The site on the ribonuclease P protein component poses a mixed chemical problem. A binder must accommodate nonpolar side chains, charged residues and exposed backbone groups, all close together on a surface built from helix, strand and loop.

Target sequence: MTRAYEFAKVRSDGASSAGRLLVLSAAALPDPATESRFGIICTKKVGNAVLRNLLRRRIREILRQHGAPLASGYHVVVILRWRAAEADYAHLDKDFRKTLLRLQTQLNAKRTPAPCTA

Starting nanobody sequence: EVQLLESGGGEVQPGGSLRLSCAASGFTISDYNMSWYRQAPGKQREWVSTITDGGSIQYAESVKGRFTISRDNAKNTLYLQMSSLRAEDTAVYYCARWVVIFEGDDGFRGSVWGQGTLVTVKP

This is the structural model for those sequences.
Amino acid sequence: MTRAYEFAKVRSDGASSAGRLLVLSAAALPDPATESRFGIICTKKVGNAVLRNLLRRRIREILRQHGAPLASGYHVVVILRWRAAEADYAHLDKDFRKTLLRLQTQLNAKRTPAPCTA
Amino acid sequence: EVQLLESGGGEVQPGGSLRLSCAASGFTISDYNMSWYRQAPGKQREWVSTITDGGSIQYAESVKGRFTISRDNAKNTLYLQMSSLRAEDTAVYYCARWVVIFEGDDGFRGSVWGQGTLVTVKP
Repeated sequence: MTRAYEFAKVRSDGASSAGRLLVLSAAALPDPATESRFGIICTKKVGNAVLRNLLRRRIREILRQHGAPLASGYHVVVILRWRAAEADYAHLDKDFRKTLLRLQTQLNAKRTPAPCTA
Repeated sequence: EVQLLESGGGEVQPGGSLRLSCAASGFTISDYNMSWYRQAPGKQREWVSTITDGGSIQYAESVKGRFTISRDNAKNTLYLQMSSLRAEDTAVYYCARWVVIFEGDDGFRGSVWGQGTLVTVKP
């Protein structure tokens, strides 16, 4: 699948929340017990290759520290906005955590079909 | 062999307390982020709490102030102290060594989950 298709699928099947520096999106997987997978989109509009690689490394670390709430049942995408080019780790971390809280509220409000027991 | 084994679940009255344990074997828990999750009937698995390898602690808003995560590195055991229990806390509780899995990685390594321990808060 292309990145564009995966992003569109996340928006149609899940929830999305935008912060100042990033957008955080999650699509529900068919089996909610399936381990989540995480993608990072950082396009050339954000900066050069050195900066983009730095931002990806920072987001990977932020996800290691704070991603546990989304560990199961989702295809998660973090999309860096152009303003992220000027952010340090602390600002990225704060923006991510605020955005995650809003995303969790949206996901909790959506009804998820319960699997039938035996 | 890497294993996680939860225990300490049971039936309690509302307002009661329970302490869950998760014995780990095959790895050292202080080297990893360790988490508790829960799953009520008919619902998605819900994150409860994490203690990171650096010792930082995080809680879900629904349990803040009522639950305490801790570990005993000498016993290689993760704990969840639950107090002020409510009917909404009824679930199977799982401990996990969770690992973030990125798209595009060849990563076949997933998180390690225990089999769970049932907590029932009677109405």

All structures and outcomes here come from computational prediction and have not been measured. Numbering is sequential along each chain and follows no antibody scheme. Each trial mutates the template, the best nanobody so far.

## Trial 1: W98D

Binder Trp98, in CDR3, rests against target Phe38, Gly67, Ala68 and Ala71. With W98D, the binder ends up far worse in predicted binding, and the template stands. No reliable pose emerges, probably because a small, charged side chain cannot cover this largely nonpolar patch.

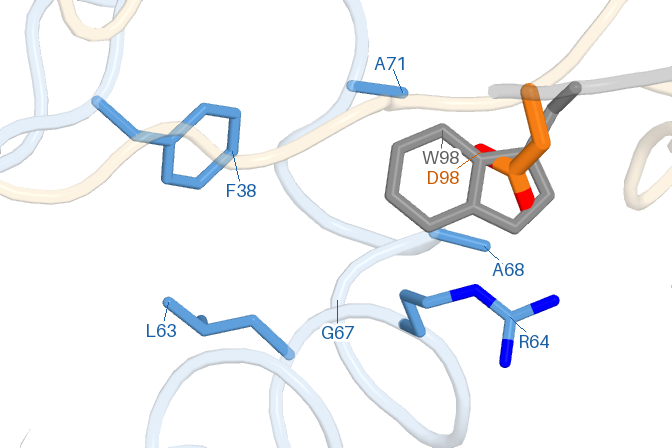
W98D near target Phe38, Gly67, Ala68 and Ala71, with the old side chain gray, the new one orange and target residues blue. Throughout, dashed lines are the polar contacts of just the one model drawn; the text follows the consensus of the predictions, so the two can differ.

## Trial 2: W98L

W98L puts an aliphatic side chain at the position facing the same patch. As long as it is included, the binder is expected to fall far short of the template. The pose is again uncertain, suggesting that hydrophobicity alone cannot replace the broad indole ring.

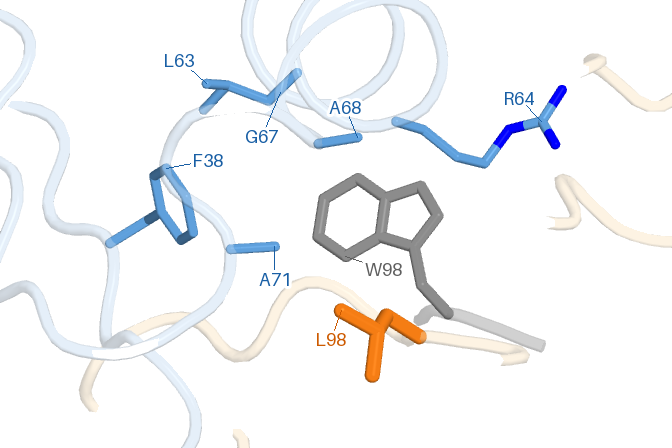
W98L near target Phe38, Gly67, Ala68 and Ala71.

## Trial 3: F102Q + S111H

In CDR3, Phe102 contacts target Phe38, Ile40, Arg60 and Leu63, while Ser111 hydrogen-bonds to target Glu35. The binder with F102Q + S111H is predicted to bind far less avidly than the template. It has no dependable pose. A polar amide may suit the hydrophobic cluster poorly, but the two mutations cannot be judged separately.

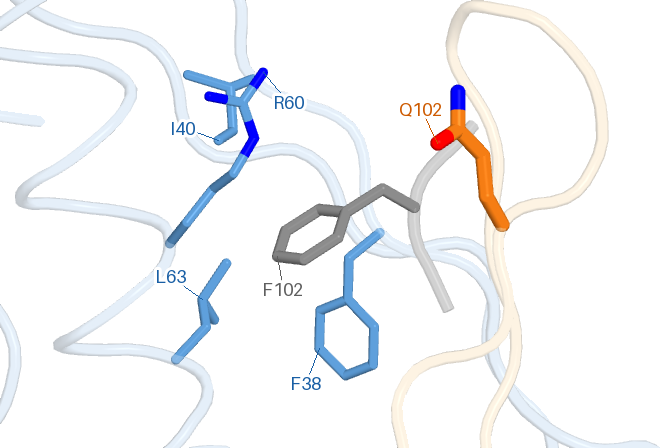
F102Q, overlaid on the earlier design's pose, with target Phe38, Ile40, Arg60 and Leu63.

## Trial 4: F102I

F102I replaces the ring in that cluster with a β-branched side chain. Modelled binding ends up worse, so the mutation is dropped. Ile102 reaches target Ile40 and Arg60 but no longer Phe38 or Leu63. Its shape probably fills the space less well, and added contacts elsewhere do not compensate.

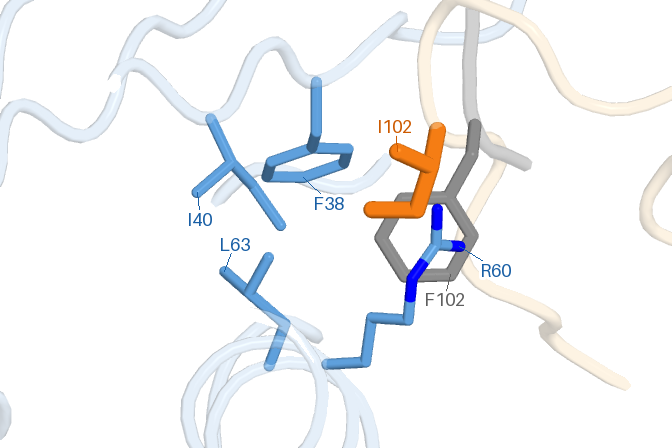
F102I among target Phe38, Ile40, Arg60 and Leu63.

## Trial 5: F102M + D106P

F102M alters the same cluster-facing residue, and D106P alters a CDR3 residue with no persistent target contact. With both included, the binder is predicted to outbind the template, and both carry forward. Met102 retains all four of phenylalanine's partners, while Pro106 gains none. Flexible methionine may fit better, or proline may steady the loop; the trial does not distinguish these.

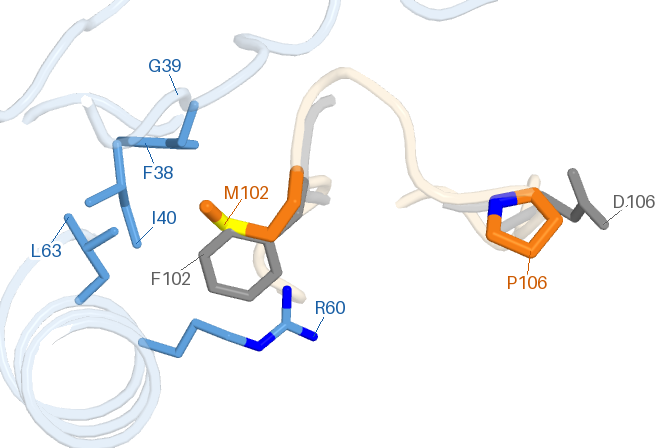
F102M + D106P with target Phe38, Ile40, Arg60 and Leu63.

## Trial 6: N33D + S35Y

In CDR1, Asn33 hydrogen-bonds to target Arg64, including its backbone, and Ser35 grazes target Ala68. The binder with N33D + S35Y is expected to bind far less avidly than the template. It cannot be placed with confidence. Tyrosine may crowd the interface, or aspartate may fail to replace a hydrogen-bond donor.

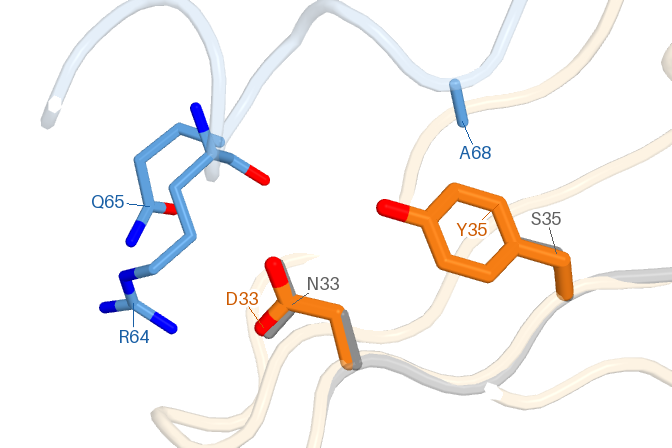
N33D + S35Y, overlaid on the earlier design's pose, with target Arg64, Gln65 and Ala68.

## Trial 7: N33S

N33S exchanges the amide bonded to target Arg64 for a short hydroxyl side chain. The binder ends up with better predicted binding and becomes the template.

Ser33 only brushes target Arg64 and Gln65. However, binder Thr52 and Asp53 now engage target Gln65, and Trp98 hydrogen-bonds to the target Leu63 backbone, while binder Gln58 and Ser111 each lose a hydrogen bond. The smaller residue may let its neighbors settle against the helix.

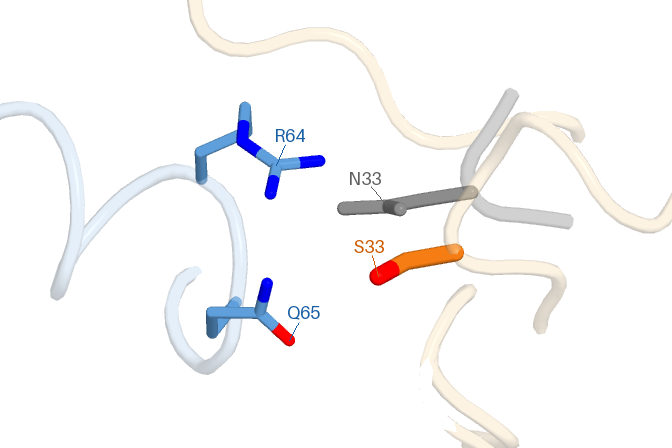
N33S beside target Arg64 and Gln65.

## Trial 8: E103G

Glu103, in CDR3, forms a salt bridge with target Arg3, lies against Arg37 and pairs with the Phe38 backbone. As long as E103G is included, the binder is predicted to underperform the template. Gly103 keeps only the backbone pairing. Lost side-chain contacts and greater flexibility probably outweigh new hydrogen bonds from binder Met102 and Asp105 to target Arg37.

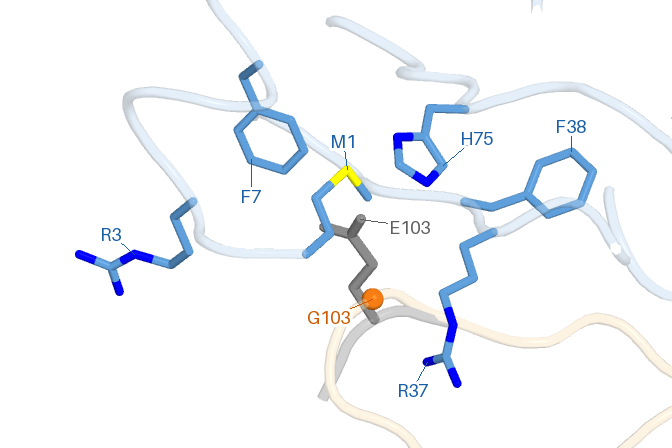
E103G with target Arg3, Arg37, Phe38 and His75.

## Trial 9: V100Q

Val100, in CDR3, sits against target Phe38, Leu63 and Arg64. The binder with V100Q is expected to bind much less avidly than the template. Gln100 keeps these partners and adds a hydrogen bond to the target Arg60 backbone. However, binder Trp98 loses its bonds to the backbone of target Leu63 and Arg64, and binder Tyr37 loses its packing against target Ala68. The longer, polar side chain appears to unsettle the surrounding interface.

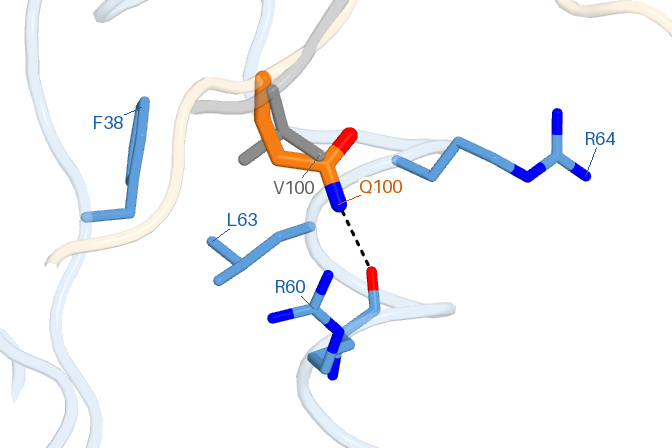
V100Q among target Phe38, Arg60, Leu63 and Arg64.

## Trial 10: V100P

V100P places a ring where valine meets those same three target residues. Computed binding ends up better, and the mutation joins the template. Pro100 preserves all three contacts, and binder Ser33 now presses against target Gln65, although binder Asp53 comes near the like-charged target Glu61. Proline is compact and nonpolar, and may hold CDR3 in its bound shape.

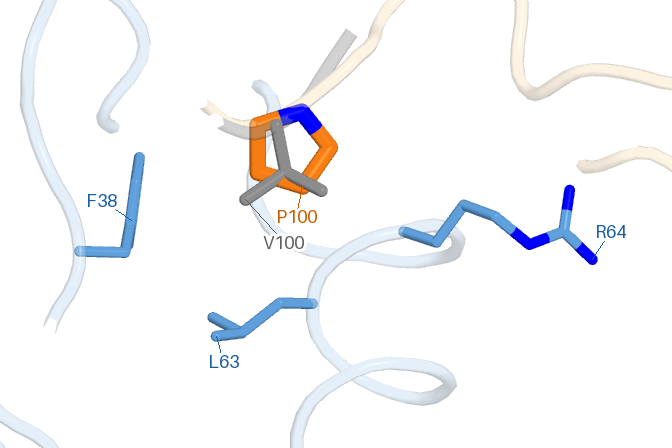
V100P against target Phe38, Leu63 and Arg64.

## Trial 11: D53L + W98Y

Asp53, in CDR2, forms a salt bridge with target Arg64 and a hydrogen bond with Gln65. Binder Trp98 covers its nonpolar patch and bonds to the backbone of target Leu63 and Arg64. With D53L + W98Y included, the binder is predicted to trail the template.

Leu53 merely grazes target Gln65. Tyr98 keeps much of the packing and the bond to target Leu63, but loses the Phe38 contact and the Arg64 bond. Binder Ser33 and Thr52 also lose contacts with target Gln65. Either mutation could explain the decline, which comes despite new contacts elsewhere.

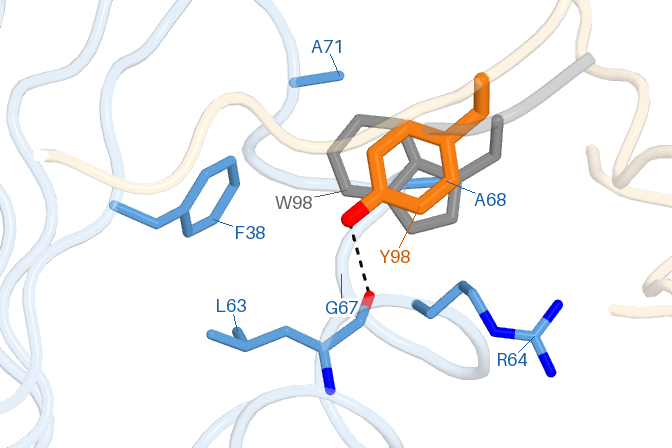
W98Y with target Phe38, Leu63, Arg64, Ala68 and Ala71.

## Trial 12: W98H

W98H substitutes a smaller, more polar ring for the indole spanning target Phe38 and the nearby helical surface. This binder is expected to bind far less avidly than the template. His98 makes only a glancing contact with target Ala71, the pose shifts, and binder Ser33 and Tyr37 lose contacts. The large ring therefore seems to help seat the whole nanobody.

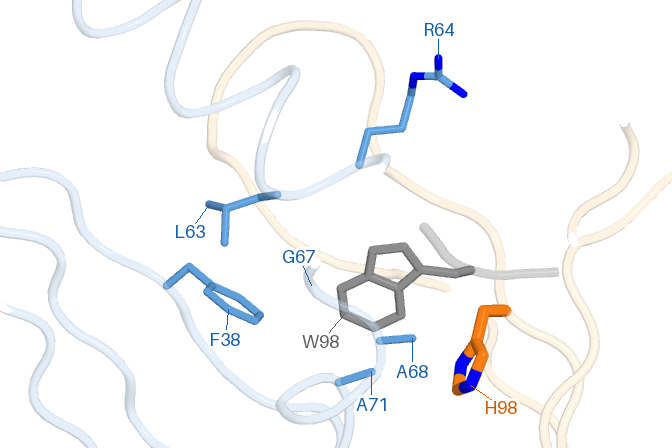
W98H near target Phe38, Leu63, Arg64, Ala68 and Ala71.

## Trial 13: T50S

Thr50, in CDR2, lightly touches target Gln65 and Ala68. With T50S, predicted binding ends up about as good as before, and the template is unchanged. Ser50 still brushes target Ala68, while binder Ser33 loses its bond to the target Arg64 backbone. The missing methyl group apparently contributes little.

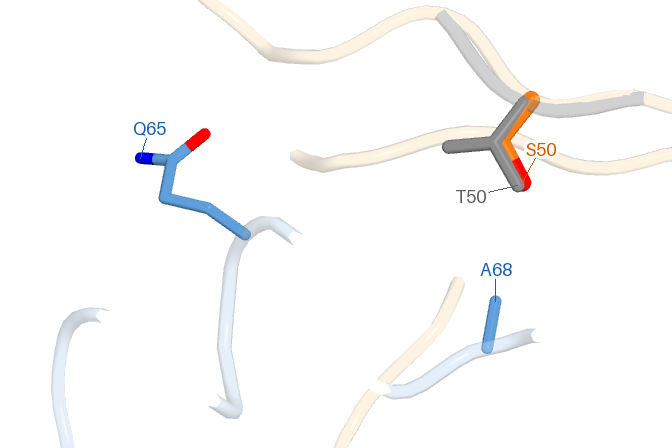
T50S beside target Gln65 and Ala68.

## Trial 14: Q58S

Gln58, also in CDR2, just reaches target His66. As long as Q58S is included, the binder is expected to track the template closely, and the mutation is not adopted. Ser58 has no lasting target contact, consistent with a peripheral position.

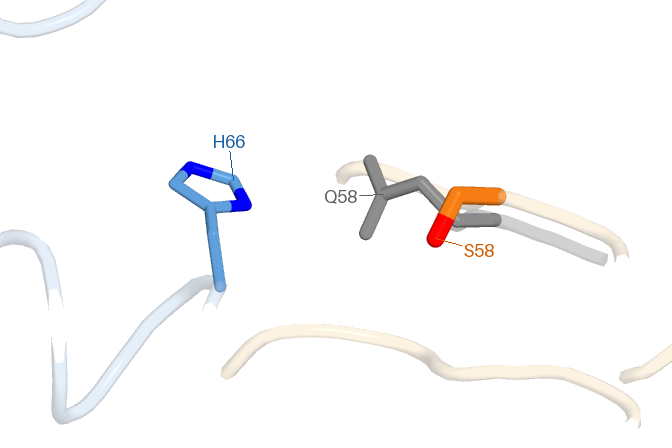
Q58S near target His66.

## Trial 15: M102G

M102G removes the side chain lodged among target Phe38, Ile40, Arg60 and Leu63. The resulting binder is predicted to bind far less avidly than the template. Gly102 retains only a faint contact with target Phe38. The likely cost is lost hydrophobic packing, perhaps compounded by a looser loop.

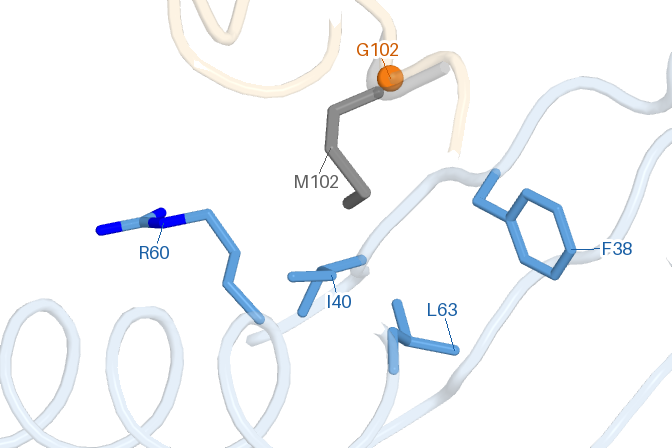
M102G with target Phe38, Ile40, Arg60 and Leu63.

## Trial 16: S111A

Binder Ser111 hydrogen-bonds through its backbone to target Glu35. With S111A, modelled binding ends up worse, so serine stays. Ala111 scarcely contacts target Glu35, binder Trp98 loses both bonds to the target backbone, and binder Asp105 loses a salt bridge with target Arg60. Since alanine has the same backbone groups, the hydroxyl may act by supporting the loop's conformation.

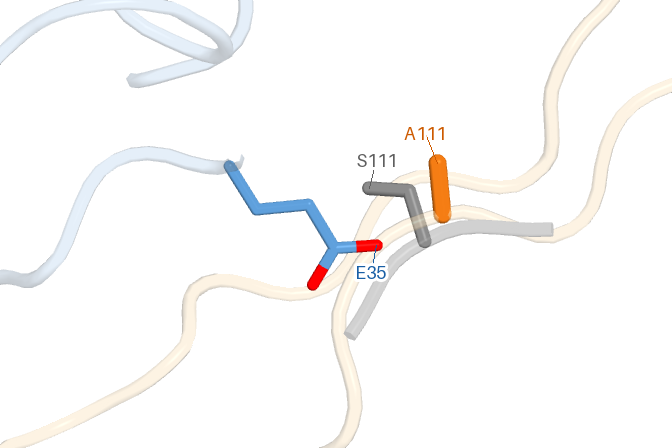
S111A beside target Glu35.

## Final design and site preferences

The best design carries N33S + V100P + F102M + D106P. It is predicted to bind far better than the starting nanobody, and its interface is modelled with confidence.

Final sequence: EVQLLESGGGEVQPGGSLRLSCAASGFTISDYSMSWYRQAPGKQREWVSTITDGGSIQYAESVKGRFTISRDNAKNTLYLQMSSLRAEDTAVYYCARWVPIMEGDPGFRGSVWGQGTLVTVKP

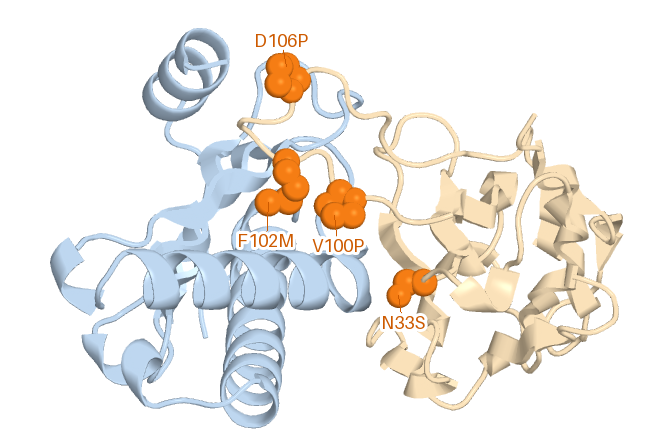
The final complex, with the target pale blue, the binder pale orange and side chains that differ from the start as orange spheres.

The predictions favor a nonpolar CDR3 core around target Phe38 and Leu63. Binder position 98 does best with tryptophan, which combines broad packing with hydrogen bonds to the target backbone. Position 100 favors a compact nonpolar residue, especially proline. Position 102 favors a hydrophobic side chain that reaches target Phe38, Ile40, Arg60 and Leu63 together, as methionine does, although its gain appears only alongside D106P.

Around this core, the favored binder has a small serine at 33 and retains Glu103 and Ser111. Its Ile101 and Glu103 pair with the target Phe38 backbone, its Asp53 and Asp105 meet target Arg64 and Arg60, and its framework Tyr37 and Trp47 cover target Ala68. Binder positions 50 and 58 tolerate serine.

The predictions argue against smaller residues at 98, glutamine at 100, isoleucine or glycine at 102, glycine at 103 and alanine at 111. They also disfavor F102Q + S111H, N33D + S35Y and D53L + W98Y, each tested only as a pair.